Student: The target is a TetR/AcrR family transcriptional regulator C-terminal domain-containing protein from Burkholderia gladioli.

Target sequence: MLRLGRAAREQLPFIRRQRRLDIARARGNRMLERIGQQVRALEVPERALWSTVQALLSYILGVSAQNAANARIAQELDVERASFLDEIAVAWSELDPETFPFTRSLANQIRTHDDREGFLAGIDLILAGIETKRAR

Starting minibinder: MSSREELREFALSFYEKQLENFEKYENFAKAVDRIREKFPTEGADVMGEILVEELGEDAEEVAEYLFS

Predicted complex (target, then binder):
Amino acid sequence: MLRLGRAAREQLPFIRRQRRLDIARARGNRMLERIGQQVRALEVPERALWSTVQALLSYILGVSAQNAANARIAQELDVERASFLDEIAVAWSELDPETFPFTRSLANQIRTHDDREGFLAGIDLILAGIETKRAR
Amino acid sequence: MSSREELREFALSFYEKQLENFEKYENFAKAVDRIREKFPTEGADVMGEILVEELGEDAEEVAEYLFS
């Protein structure tokens, strides 16, 4: 087996990090291109292409990361998804109604939240915004 | 299918792929941690050979996917 010298071993984390950054950049470019081509097919004006693509990418990546993190929390607590959401709903219903009237009002809705449906609802909002700005 | 529906379906498939990748990453990281406990002093090249042997040829591909 090949063994590395001390100096080379101390540089391996930096070298691995740089390669990971290069791979992530290339994947990011491919995703940007694919979404951009689909947005252009919707006849979004050229001056709005960047902001539109950024909104979609940020939303997709952000929601998927958040939903994955929430699923991991439920797994680590060894609870079912419905029980996890119910605990949140109880916490929201107990908030100070003077300080948090809006959040308190959503307590029952969070009990039936579905991540996939929530993701698509946000996509539909973005698509409606795109359609509204198309010369109408 | 309209262009709007095509983008909607693409966004959903991308979202679902990201969820799958996060799950794979967590399972892979746990497996790596368990293997590193067995071989705490090995360097990266040797550890890479051990990981491929223990976790299969996918170990390098999964690591590349997680950081790409």

Tutor: Every structure and binding outcome here is computed rather than measured.

Student: In the binder's first helix, E16 forms a salt bridge with target R116. What does E16Q do?

Tutor: It is predicted to impair binding, and no reliable pose emerges. Glutamine keeps the size but loses the charge, which probably matters beside arginine.

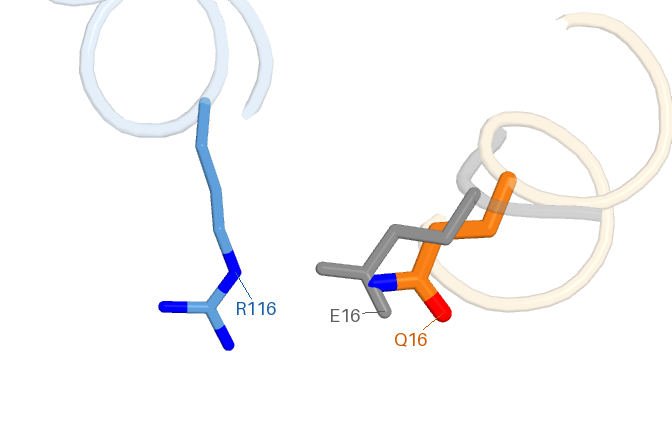
E16Q near target R116, with the old side chain gray, the new one orange and target residues blue. The close-ups each come from a single predicted structure, whose polar contacts are dashed; a bond that most other predictions lack is treated as absent in the text.

Student: S68, the binder's last residue, rests against target R27. What about S68H?

Tutor: Predicted binding is about the same, so serine stays. Histidine makes a backbone-to-backbone hydrogen bond with target L21, which needs no particular side chain.

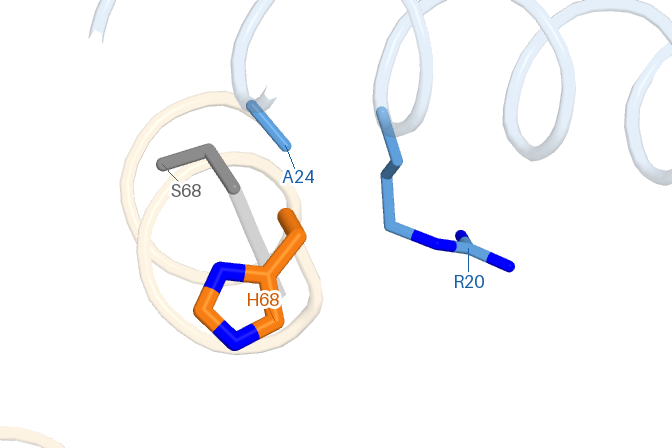
S68H with target R20 and A24, the old binder overlaid on the new pose.

Student: F14Y changes a first-helix ring lying against target M31, I35, I60 and L61.

Tutor: That is expected to hurt, and the variant cannot be placed with confidence. This greasy patch probably accommodates a hydroxyl poorly.

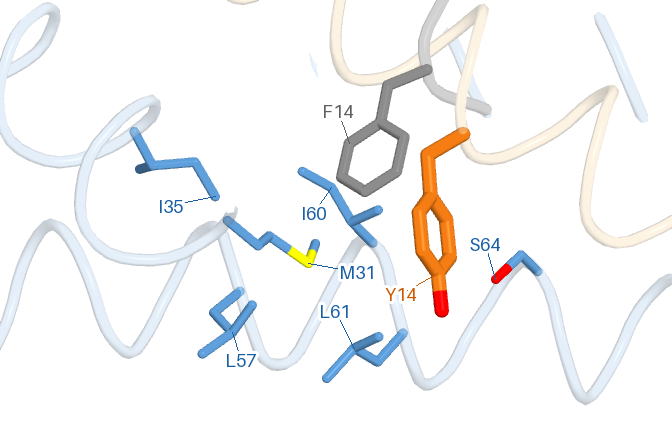
F14Y among target M31, I35, I60 and L61.

Student: Nearby, L12 touches target R116, F119 and L120. And L12I?

Tutor: The edit is predicted to impair binding, leaving the pose uncertain. Isoleucine is just as hydrophobic, but branching nearer the backbone may spoil the fit.

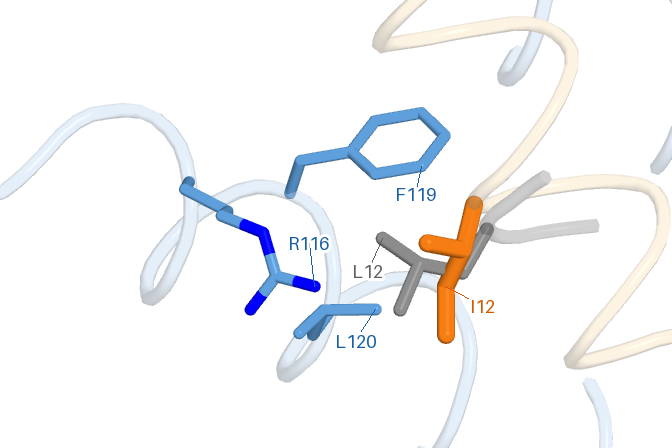
L12I beside target R116, F119 and L120.

Student: Further along, F22 covers target S64, A65 and A68. How does F22Y fare?

Tutor: It is expected neither to help nor to hurt, so F22 stays. Tyrosine still meets target A65 and A68, suggesting either ring can cover these small residues.

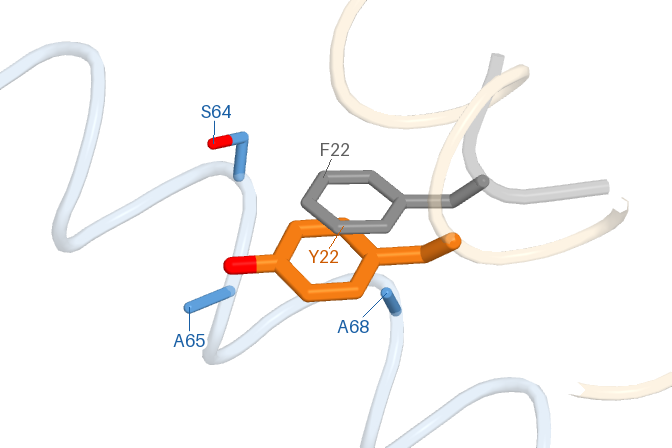
F22Y with target S64, A65 and A68.

Student: What about E16K, at the salt bridge to target R116?

Tutor: Lysine is predicted to impair binding, with no dependable pose. Removing and reversing the charge both point to a preference for an acid here.

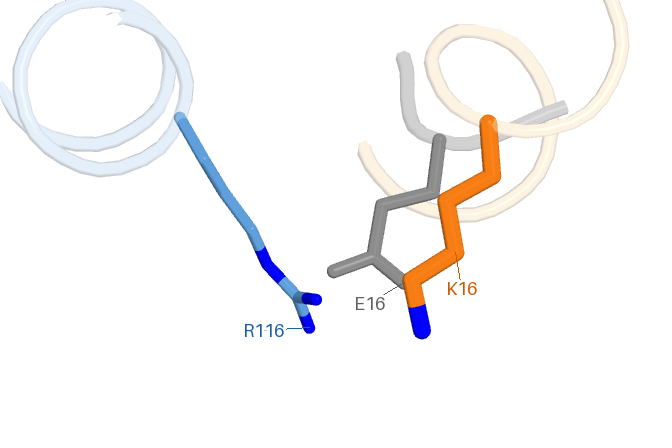
E16K near target R116.

Student: E42, in the binder's second helix, has no lasting target contact. What happens with E42Q?

Tutor: It is predicted to improve binding greatly and becomes the reference. Q42 makes no lasting contact either, but the pose shifts: binder L7 gains target I35, for example, while binder F10 loses target R34. Reducing the binder's negative charge might contribute, but the contacts don't explain the gain.

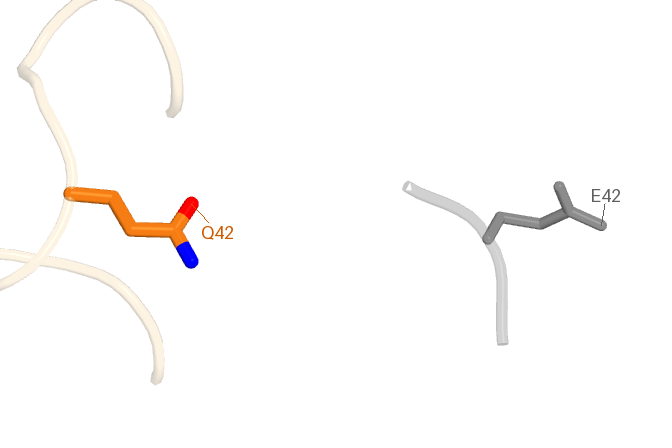
E42Q, the old binder overlaid on the new pose, with no target residue close enough to draw.

Student: F22 now touches target A68 and A69. What does F22Y do here?

Tutor: Little change in binding is expected, and the reference stands. Tyrosine lies on target A65 and A68, its hydroxyl apparently offering no advantage.

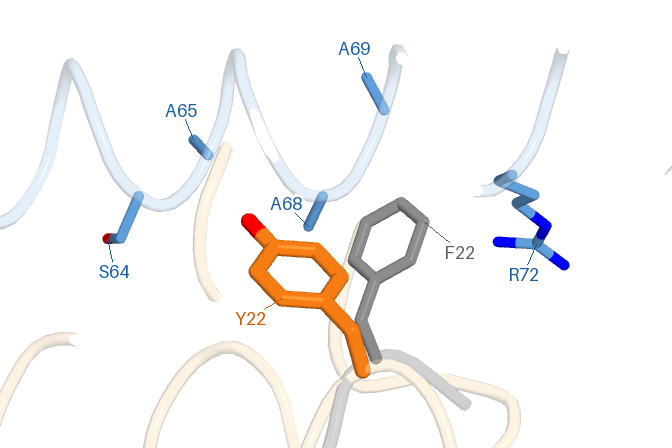
F22Y with target A65, A68 and A69.

Student: In the binder's fourth helix, E64 now forms a salt bridge with target R27. And E64D?

Tutor: This is expected to help, and joins E42Q in the reference. Aspartate keeps the bridge, while binder L7, F10 and F39 gain target V39, L57 and W50, respectively. The shorter acid may let the binder settle more snugly.

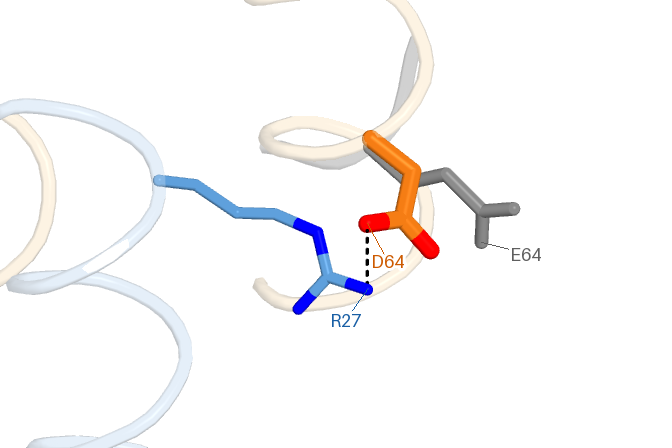
E64D with target R27.

Student: D45, in the binder's third helix, touches target R25 and shares a backbone hydrogen bond with target N29. What about D45N?

Tutor: It is predicted to impair binding severely. Asparagine still touches R25, but the hydrogen bond disappears, as does binder F39's contact with target W50. Negative charge near that arginine may help hold this region in place.

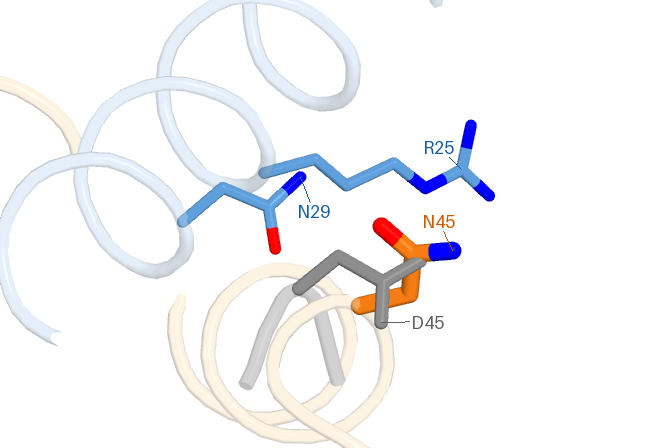
D45N with target R25 and N29.

Student: V52, in the same helix, sits against target R20 and L21. How does V52Y do?

Tutor: Expect it to hurt. Tyrosine touches target R20 and A24, and salt bridges form elsewhere, but binder F10 loses target L57 and I60. The larger side chain probably displaces useful packing.

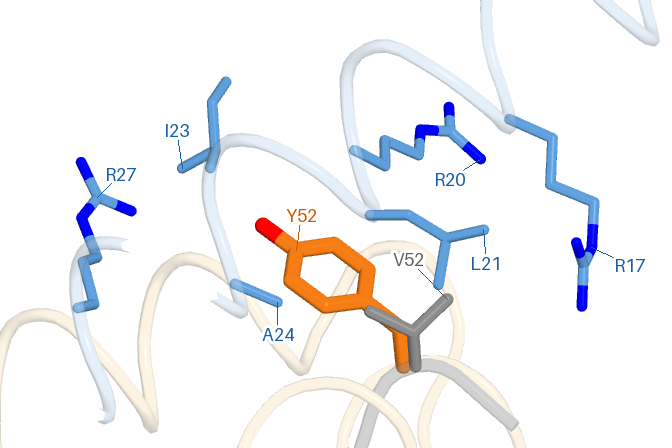
V52Y with target R20, L21 and A24.

Student: P40, in the binder's second helix, contacts target W50 and Q54. And P40L?

Tutor: Leucine is predicted to improve binding, so it enters the reference. It keeps both partners, while binder D45 gains a hydrogen bond to target N29. Leucine may cover the tryptophan better, or removing proline may relax the helix.

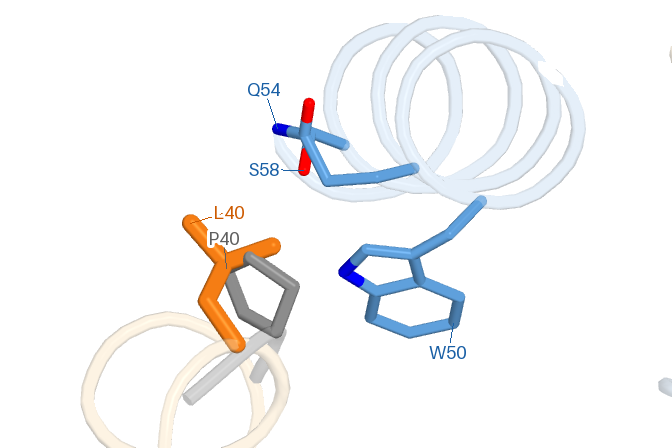
P40L with target W50 and Q54.

Student: Back in the first helix, A11 faces target I60, F119 and I123. What does A11L do?

Tutor: It is expected to hurt badly. Leucine reaches target L56 but loses F119, and binder S3 parts from target Q38 and L42. The space probably suits only a small residue, with extra bulk levering the helix aside.

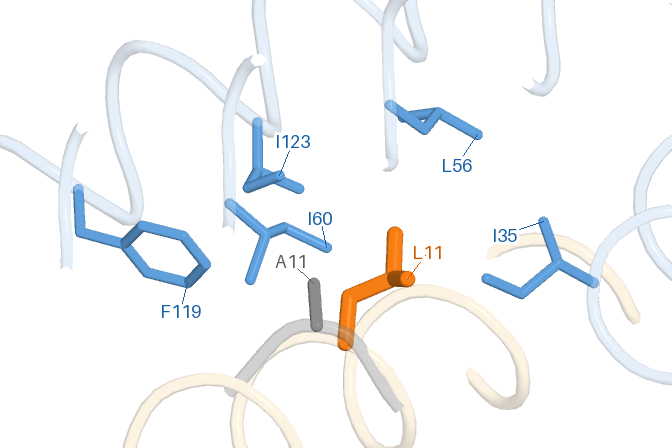
A11L among target L56, I60, F119 and I123.

Student: V52 now touches target R17, R20 and L21. What about V52L?

Tutor: This variant is predicted to impair binding sharply. Leucine loses R17, and binder S3 and E6 lose target Q38. As with tyrosine, enlarging valine seems to disturb distant contacts.

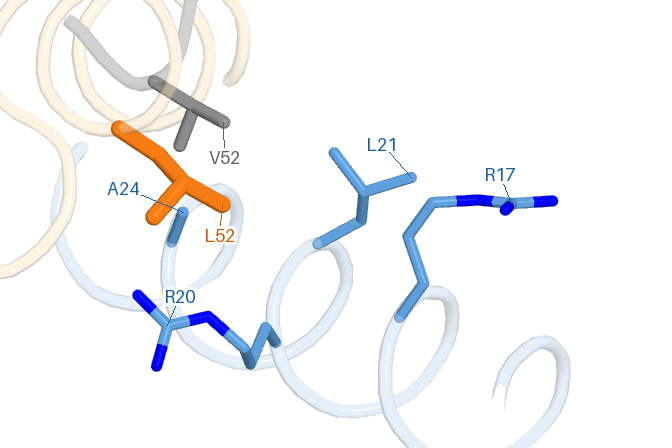
V52L with target R17, R20 and L21.

Student: In this reference, F22 lies over target S64, A65 and A68. And F22Y now?

Tutor: Binding is predicted to stay much the same, so F22 remains. Tyrosine keeps target A65 and A68; the site seems indifferent to the hydroxyl.

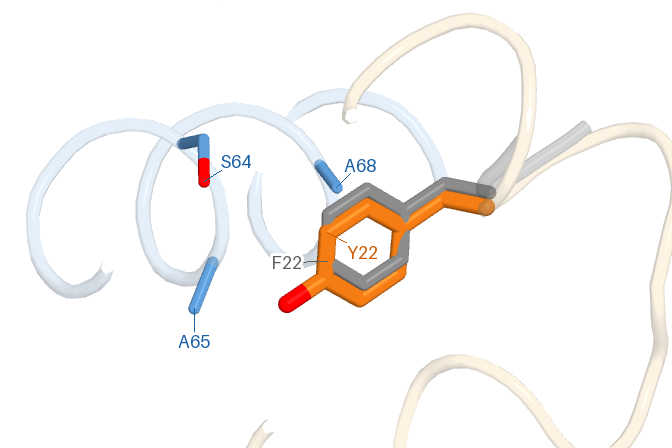
F22Y beside target S64, A65 and A68.

Student: Binder L12 currently touches target R116 and L120. What comes of L12E?

Tutor: It is expected to hurt. Glutamate keeps both and adds a salt bridge with R116, but binder F10 loses target L57 and binder F14 loses target M31. Given the isoleucine result, leucine's particular shape probably matters more than an added charge pair.

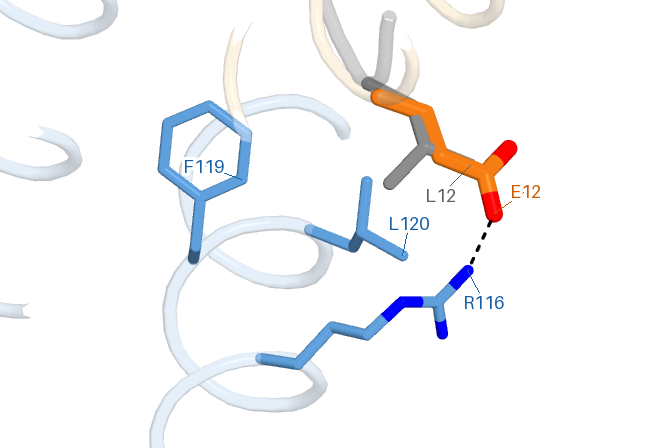
L12E with target R116, F119 and L120.

Student: At the first helix's start, S3 hydrogen-bonds to target Q38 and touches target L42. And S3L?

Tutor: The edit is predicted to impair binding. Leucine touches target A41 instead and cannot replace the hydroxyl's hydrogen bond, which may steady this end of the helix.

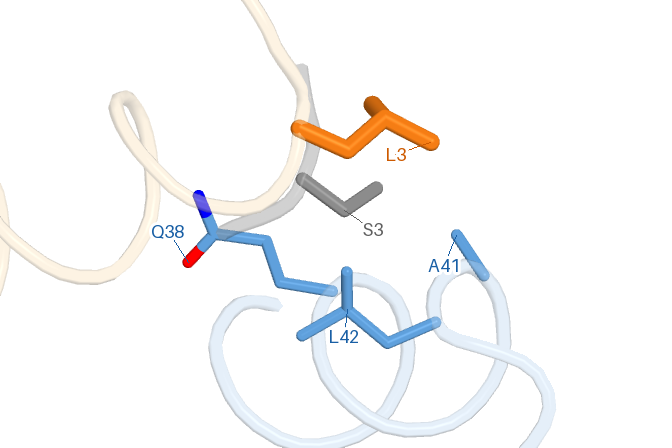
S3L with target Q38, A41 and L42.

Student: Which design comes out best overall?

Tutor: The one carrying P40L, E42Q and E64D. It is predicted to bind far better than the start, with a confidently modelled interface.

Final sequence: MSSREELREFALSFYEKQLENFEKYENFAKAVDRIREKFLTQGADVMGEILVEELGEDAEEVADYLFS

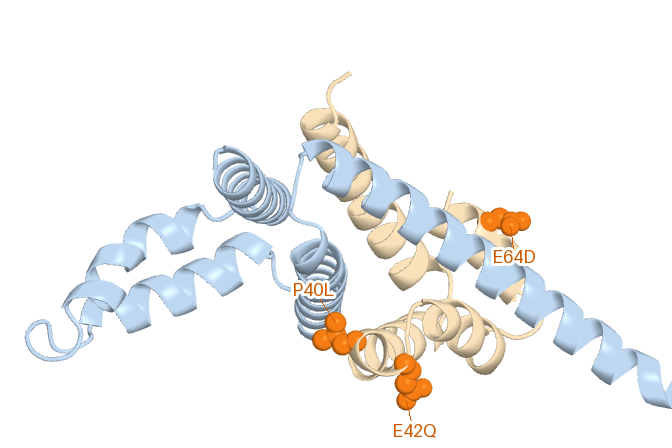
The final complex, target pale blue and binder pale orange, with side chains that differ from the start as orange spheres.

Student: What does this target want from a binder?

Tutor: The predictions favor a closely fitted hydrophobic first helix. Binder L7, F10 and F14 cover the surface around target M31, I35 and I60, with small A11 against target F119 and I123 and leucine at 12 against target L120. Binder Y15 hydrogen-bonds to target N67, and either phenylalanine or tyrosine serves at 22.

Around this core, they favor serine at binder position 3 for target Q38, and acids facing target arginines: E16 for R116, D45 near R25 and the shorter D64 for R27. Binder R4 and R8 pair with target E131 and D124, though neither was varied. Leucine is preferred to proline at binder position 40, against target W50, and glutamine to glutamate at 42, for unclear reasons.

They argue against enlarging binder S3, A11 or V52, adding a hydroxyl to F14, neutralizing E16 or D45, and replacing L12 with isoleucine or glutamate, even when a salt bridge comes with the change.